Student: The target is a type II toxin-antitoxin system PemK/MazF family toxin from Bacteroidota.

Its sequence is: MDKGSIVLTKFPFTDLSASKRRPAVIVSKVDPSNPDVIVAFISSGVSTQVSAADFVLPDNHPDFGLTGLKKSSVFKMDKLATLDKSIFSGELGNVTPAIFEQLKDKLRSALDL

The starting minibinder is: MLTPEERRELFRKAVQAAKENGDKVESAVEIDGDTVAILTDNKKLYFFSKKITAINRLNDEEYEEIKESLKEIKKKQ

Predicted structure:
């Protein structure tokens, strides 16, 4: 588990009534002495409202299979949460370093850096 | 699951966070017996549990969807 790992967790957006676990990507340093990580939300399917902080990963991307995601997904880099690592129910996969660089660009945009 | 005292403290923590940010609470709902969701009139979602802290600004579509979702949860309570 490291930056770029994709995990399943309870995380809010769109359908809170179902309380389903959703994929999220770890964007912070993972440190054994710190139980907390910062994650960004991943939505399945592409909505009509895509923001500047969104990174779309289509399911035909050459490296899509490494993520463990089931279908085209949107990494919402302005939807962040601090989570205790113990809440994760599983690790689905990871993004490549090249994809993670693109995620970092979206995160800088969201934070105006 | 939260005890009644833990639930009250979690709500208090979330409402205080909104107050400190100058945000006006529109709706506050307990979810799954362990999480408090607070929606504000300036379109922020505070999502707090013992193990989760998330405060996020919503766009218009997200805001309306969350607002409806919280309304449905309240009906079941």
């Amino acid at each position: 588990m490291d930056k770029g790992s994709i995990v399943l967790t309870k995380f809010p957006f769109t359908d809170l009534s179902a309380s389903k676990r959703r994929p999220a990507v770890i964007v912070s340093k993972v440190d054994p002495s710190n139980p907390d990580v910062i994650v960004a939300f991943i939505s399945s399917g592409v909505s009509t409202q895509v923001s500047a902080a969104d990174f779309v990963l289509p399911d035909n991307h050459p490296d899509f299979g490494l993520t463990g995601l089931k279908k085209s997904s949107v990494f919402k880099m302005d939807k962040l949460a601090t989570l205790d690592k113990s809440i994760f129910s599983g690790e689905l996969g990871n993004v490549t370093p090249a994809i993670f660089e693109q995620l970092k660009d979206k995160l800088r945009s969201a934070l105006d850096l | 699951m939260l005890t009644p005292e833990e639930r009250r403290e979690l709500f208090r923590k979330a409402v205080q966070a909104a107050k400190e940010n100058g945000d006006k609470v529109e709706s506050a709902v307990e979810i799954d017996g362990d999480t408090v969701a607070i929606l504000t009139d300036n379109k922020k979602l505070y999502f707090f549990s013992k193990k989760i802290t998330a405060i996020n600004r919503l766009n218009d579509e997200e805001y309306e969807e969350i607002k409806e979702s919280l309304k449905e949860i309240k009906k079941k309570q």

Tutor: Every structure and binding outcome we discuss is a computational prediction rather than a measurement.

Student: Is the predicted effect of the binder swaps M1G/R12E/K50P on affinity positive, negative or null?

Tutor: Null, so the starting sequence remains the working design. Binder positions 1 and 50, in loops, and 12, in the first helix, have no steady target contact before or after, which may explain the tolerance. Some contacts elsewhere fade, including binder Arg57's backbone hydrogen bond to target Lys79, at no evident cost.

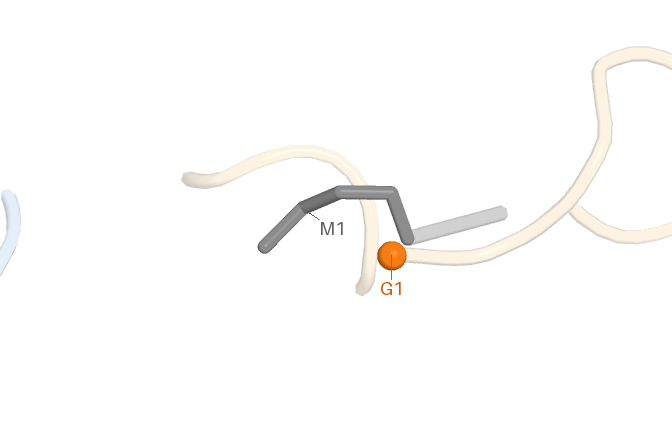
Close-up of M1G, with the old side chain gray and the new one orange; target residues, blue in these views, are too distant to appear here. Throughout, dashed lines are the polar contacts of just the one model drawn; the description keeps to bonds found in a majority of the models.

Student: Does L45Q/K51Y/E62K give the target a stronger predicted partner than the working design?

Tutor: No, a weaker one, with no reliable binding arrangement. Before the swaps, the binder's strand residue Leu45 rests on target Pro12, its loop residue Lys51 hydrogen-bonds to target Asp84 and Ser86, and its Glu62, in the second helix, forms salt bridges with target Lys76 and Lys79. Putting lysine beside those lysines could cause repulsion, but any of the swaps might be responsible.

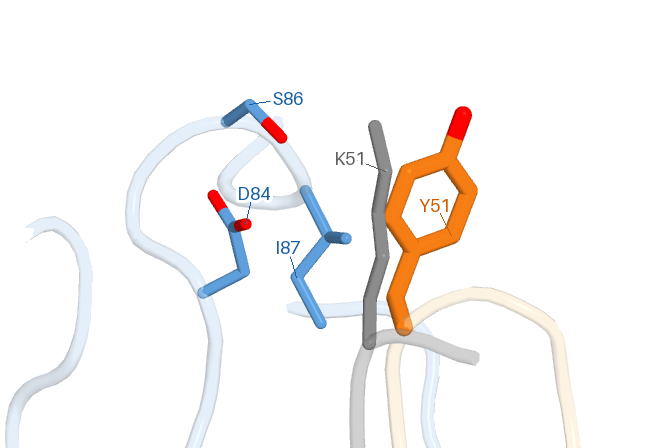
Close-up of K51Y with target Asp84, Ser86 and Ile87.

Student: Does D32S weaken or strengthen the modelled grip?

Tutor: It weakens it, and the binder's placement becomes uncertain. Asp32, in a binder loop, makes a salt bridge with target Lys10 and a hydrogen bond to target Ser19. Serine can hydrogen-bond but is shorter and uncharged, so losing the charge pairing is the likely problem.

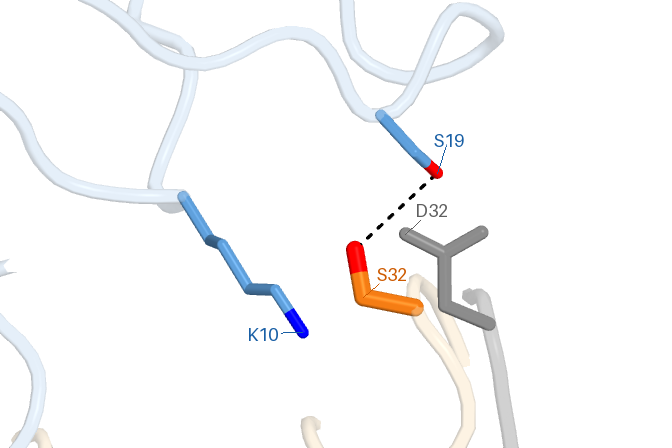
Close-up of D32S with target Lys10 and Ser19.

Student: Is D60V/E62Y/L70V a gain, a loss or neutral for predicted binding?

Tutor: A loss, with no convincing complex. All lie in the binder's second helix, where Asp60 only grazes target Gln49 and Leu70 leans on target Leu16. Tyrosine removes Glu62's charge, while valine shortens position 70 and generally suits helices poorly. These effects can't be separated here.

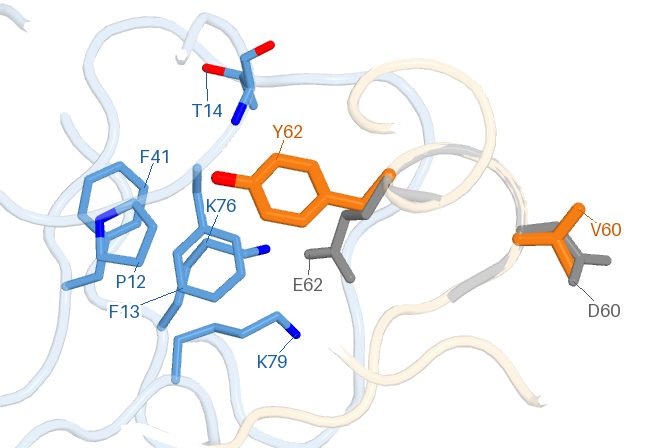
Close-up of E62Y and D60V, overlaid on the earlier pose, with target residues including Phe13, Lys76 and Lys79.

Student: Does N56M improve predicted binding?

Tutor: No, it makes it worse, leaving no dependable pose. Asn56, on the binder's fourth strand, lies against target Phe13 and Lys79 and hydrogen-bonds to the backbone of target Leu80. Methionine offers nonpolar surface but no amide, so it probably leaves that backbone group unsatisfied.

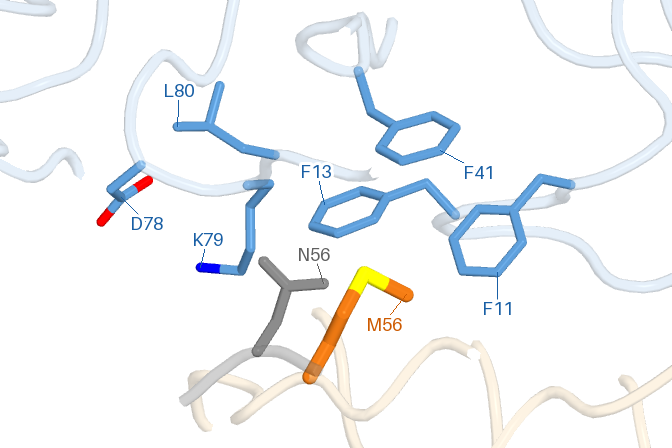
Close-up of N56M with target residues including Phe13, Lys79 and Leu80.

Student: Is the expected effect of D32E on affinity positive, negative or null?

Tutor: Null, and the working design keeps Asp32. Glutamate preserves the salt bridge to target Lys10, while trading the hydrogen bond to target Ser19 for packing on target Ala18. Together with the serine result, this suggests that charge matters more here than exact length.

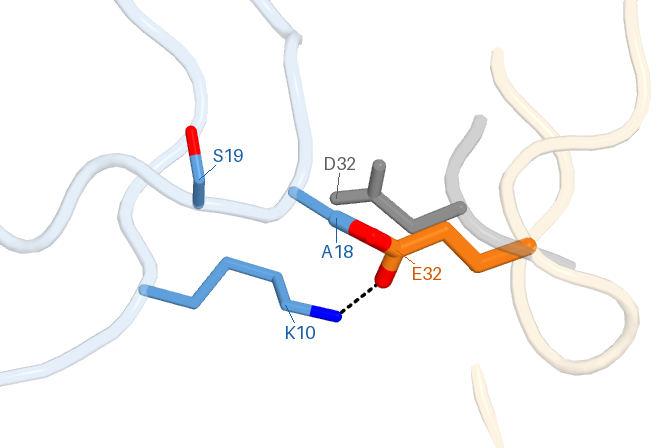
Close-up of D32E with target Lys10, Ala18 and Ser19.

Student: Does I52R make a stronger partner in the predictions?

Tutor: No, a weaker one that finds no settled position. Ile52, on the binder's fourth strand, nestles against target Lys10, Leu83 and Ile87. Arginine would bring positive charge into a largely greasy patch beside a lysine, probably a poor match on both grounds.

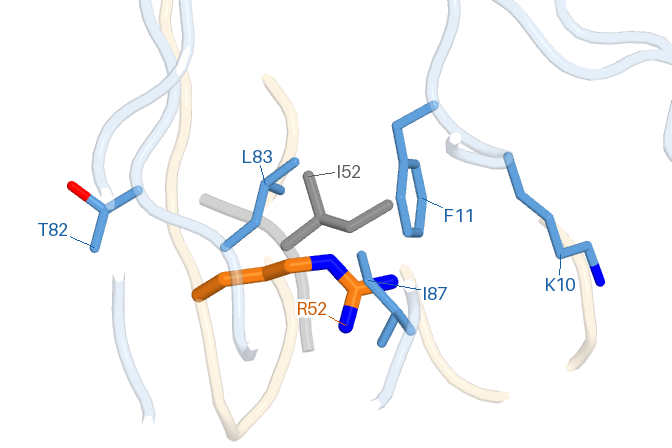
Close-up of I52R with target residues including Lys10, Leu83 and Ile87.

Student: Does E62D loosen or tighten the predicted grip?

Tutor: It loosens it, and the docking becomes unreliable. Aspartate keeps the negative charge but is one carbon shorter. From the binder's helix, it may be unable to reach target Lys76 and Lys79 as Glu62 does.

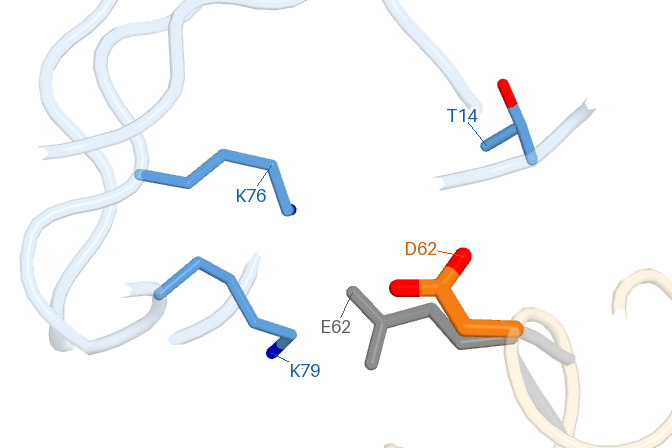
Close-up of E62D, overlaid on the earlier pose, with target Thr14, Lys76 and Lys79.

Student: How would you label I66V for computed binding: gain, loss or neutral?

Tutor: Gain, so Val66 enters the working design. In the binder's second helix, Ile66 touches target Phe13, Thr14 and Leu16, whereas valine keeps only Thr14. Binder Glu62 now packs against target Phe13 and Thr14, though other packing disappears, including binder Leu45 on target Pro12. The smaller side chain may let the helix settle differently, but the contacts don't clearly explain the gain.

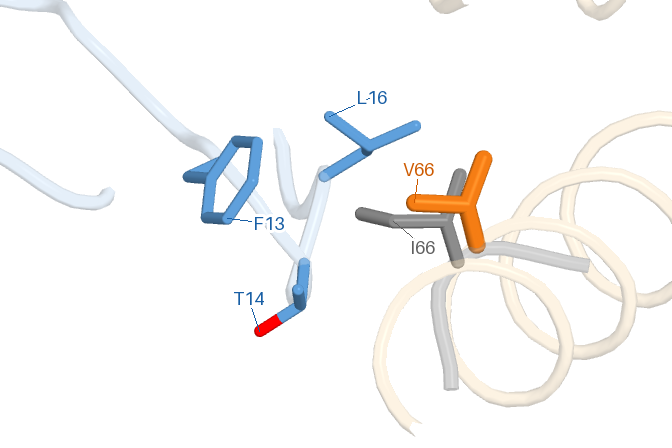
Close-up of I66V with target Phe13, Thr14 and Leu16.

Student: Is T35F/F47I/I52M expected to improve binding?

Tutor: Yes, and all are carried forward. On the binder's second strand, Thr35 scarcely reaches target Lys10, while phenylalanine covers target Lys10, Pro12 and Ala18. On the third strand, Ile47 keeps Phe47's contact with target Pro12 but gives up Leu16. Met52 retains target Leu83 and exchanges Ile87 for Phe11 and Ala81. Binder Leu45 also meets target Phe13. Better nonpolar fit is plausible, though this round can't credit any single swap.

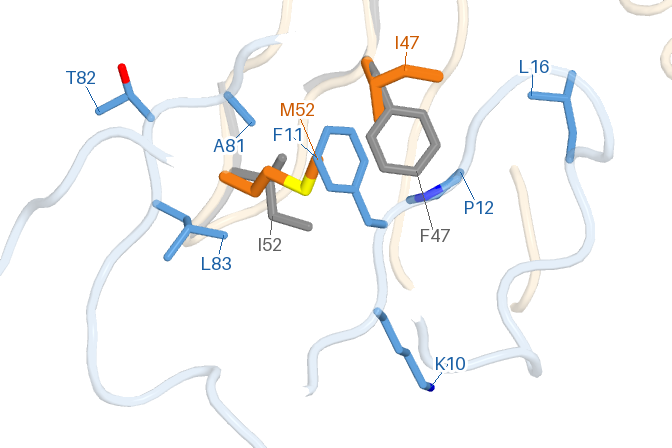
Close-up of I52M and F47I with target residues including Phe11, Pro12, Ala81 and Leu83.

Student: Is L45G positive, negative or null for predicted affinity?

Tutor: Strongly negative, with no trustworthy arrangement of the pair. Glycine removes the side chain that binder Leu45 lays against target Phe13. Its flexibility may also destabilize the binder's third strand.

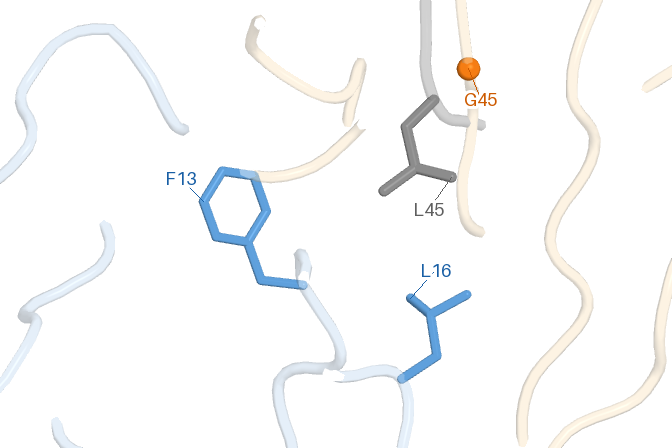
Close-up of L45G, overlaid on the earlier pose, with target Phe13 and Leu16.

Student: Does S69Q give the target a stronger modelled partner?

Tutor: Yes, much stronger, and it joins the working design. Ser69, in the binder's second helix, touches target Leu16 and hydrogen-bonds to its backbone. Glutamine instead packs on target Phe13 and Thr14, hydrogen-bonding to both the backbone and side chain of Thr14. Its longer reach and amide seem to suit this loop.

The pose shifts too. Binder Ile31 moves from target Leu16 to Phe13, binder Asp32 switches its salt bridge from target Lys10 to Lys20, and binder Phe35 picks up target Phe11. The benefit may come from this whole rearrangement.

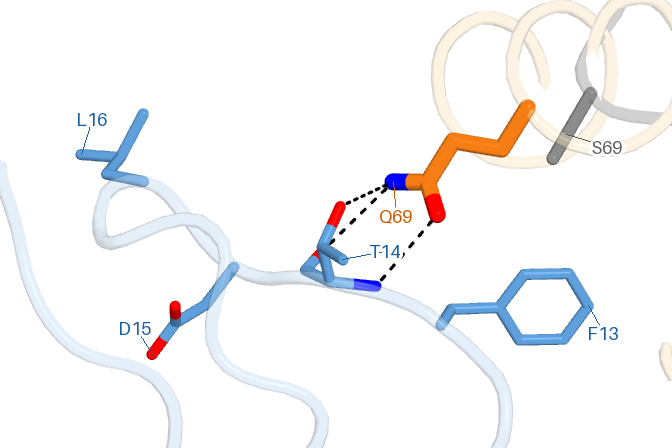
Close-up of S69Q with target Phe13, Thr14, Asp15 and Leu16.

Student: Does T53S weaken or strengthen the computed grip?

Tutor: Neither, it is essentially unchanged, and Thr53 stays. This residue on the binder's fourth strand pairs with target Thr82 through a backbone-to-backbone hydrogen bond. Serine keeps that bond, so threonine's extra methyl group appears dispensable.

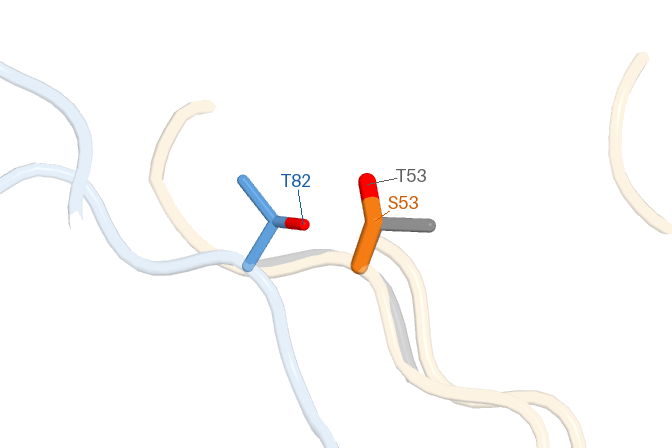
Close-up of T53S with target Thr82.

Student: Do the predictions make K51E/A54G/L58N a gain, a loss or neutral?

Tutor: A large loss, with no clear binding mode. Binder Lys51 packs along target Asp84, Ser86 and Ile87 and hydrogen-bonds to the first two, so glutamate would put a negative charge near Asp84. Glycine strips away binder Ala54's packing on target Ala81 and may loosen the fourth strand. The binder's loop residue Leu58 only brushes target Lys79. The first two swaps look more suspicious, but neither is isolated.

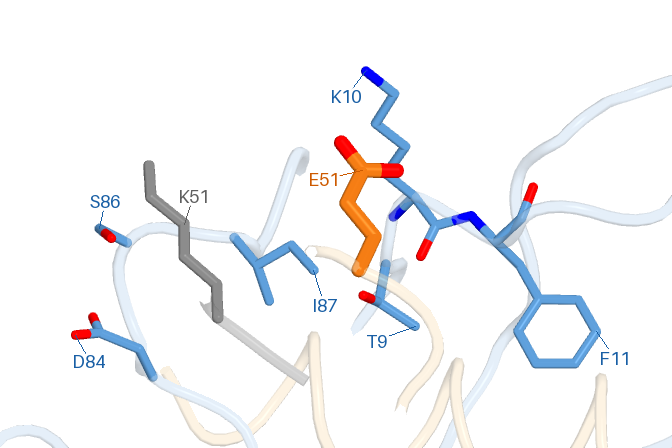
Close-up of K51E, overlaid on the earlier pose, with target residues including Asp84, Ser86 and Ile87.

Student: Does A37S improve modelled binding?

Tutor: No, it's roughly neutral, so Ala37 remains. On the binder's second strand, alanine and serine both sit against target Phe13. Their similar size probably preserves the fit, and the hydroxyl brings no evident benefit.

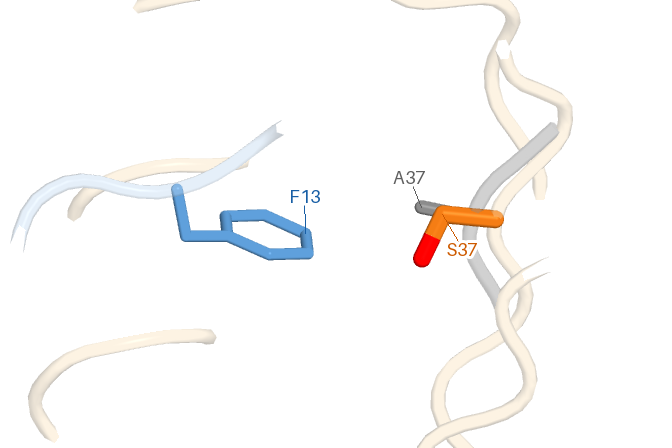
Close-up of A37S with target Phe13.

Student: In the current working design, is the predicted effect of E62D positive, negative or null?

Tutor: Strongly negative. Binder Asp62 lies against target Thr14 and lacks Glu62's salt bridges to target Lys76 and Lys79. Binder Met52 also loses target Phe41, and binder Asn59 loses target Gln49. This supports the earlier inference that position 62 needs reach as well as charge.

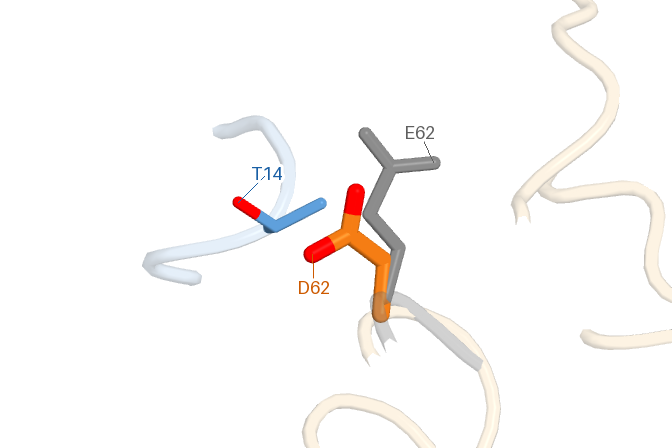
Close-up of E62D, with the old binder overlaid on the new pose, showing target Thr14.

Student: Does F35T make a stronger predicted partner?

Tutor: No, a much weaker one. Binder Phe35 spans target Lys10, Phe11 and Pro12, while threonine holds no steady contact. The pose shifts: binder Ile31 and Ala37 lose target Phe13, and binder Asp32 returns from target Lys20 to Lys10. This reversal isolates Phe35 and suggests that its ring helps hold the current arrangement, although it can't apportion the earlier combined gain.

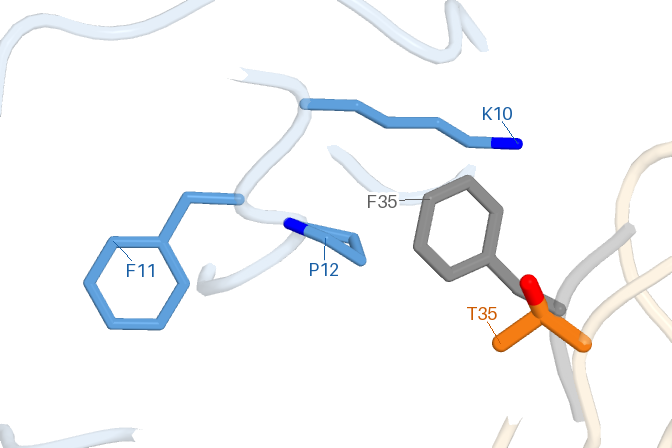
Close-up of F35T with target Lys10, Phe11 and Pro12.

Student: Which design comes out best overall?

Tutor: The one carrying T35F/F47I/I52M/I66V/S69Q. It is predicted to bind far better than the start, with a confidently modelled interface.

Its sequence is: MLTPEERRELFRKAVQAAKENGDKVESAVEIDGDFVAILTDNKKLYIFSKKMTAINRLNDEEYEEVKEQLKEIKKKQ

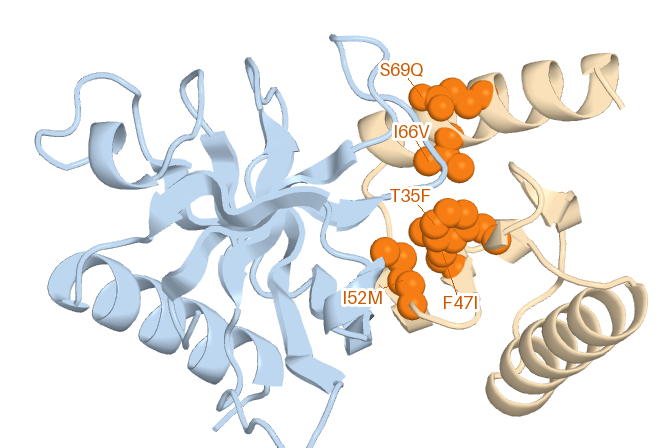
The whole final complex, with the target pale blue, the binder pale orange and side chains that differ from the start as orange spheres.

Student: What does this target want from a binder?

Tutor: The predictions favor nonpolar cover for the target loop from Phe11 to Phe13. Binder Phe35 and Leu45 have the most direct support, with Ile31, Ile47, Val66, Leu70 and a small residue at 37 completing the surface. They also favor glutamine at binder position 69, hydrogen-bonding to target Thr14.

Along the target strand from Lys79 to Asp84, they favor backbone pairing through binder residues 51, 53 and 57, Asn56's amide beside target Leu80, and a nonpolar residue such as Met52 against target Leu83 and Ile87. The target's lysines are matched by binder acids: Glu62 for Lys76 and Lys79, Asp32 for Lys20, and Asp34 for Lys10, though Asp34 is never varied.

The predictions argue against shortening binder Glu62, removing the charge at 32, putting arginine at 52 or methionine at 56, and shrinking Phe35 to threonine or Leu45 to glycine. Keeping binder Lys51 and Ala54 looks prudent too, although that evidence comes only from combined swaps.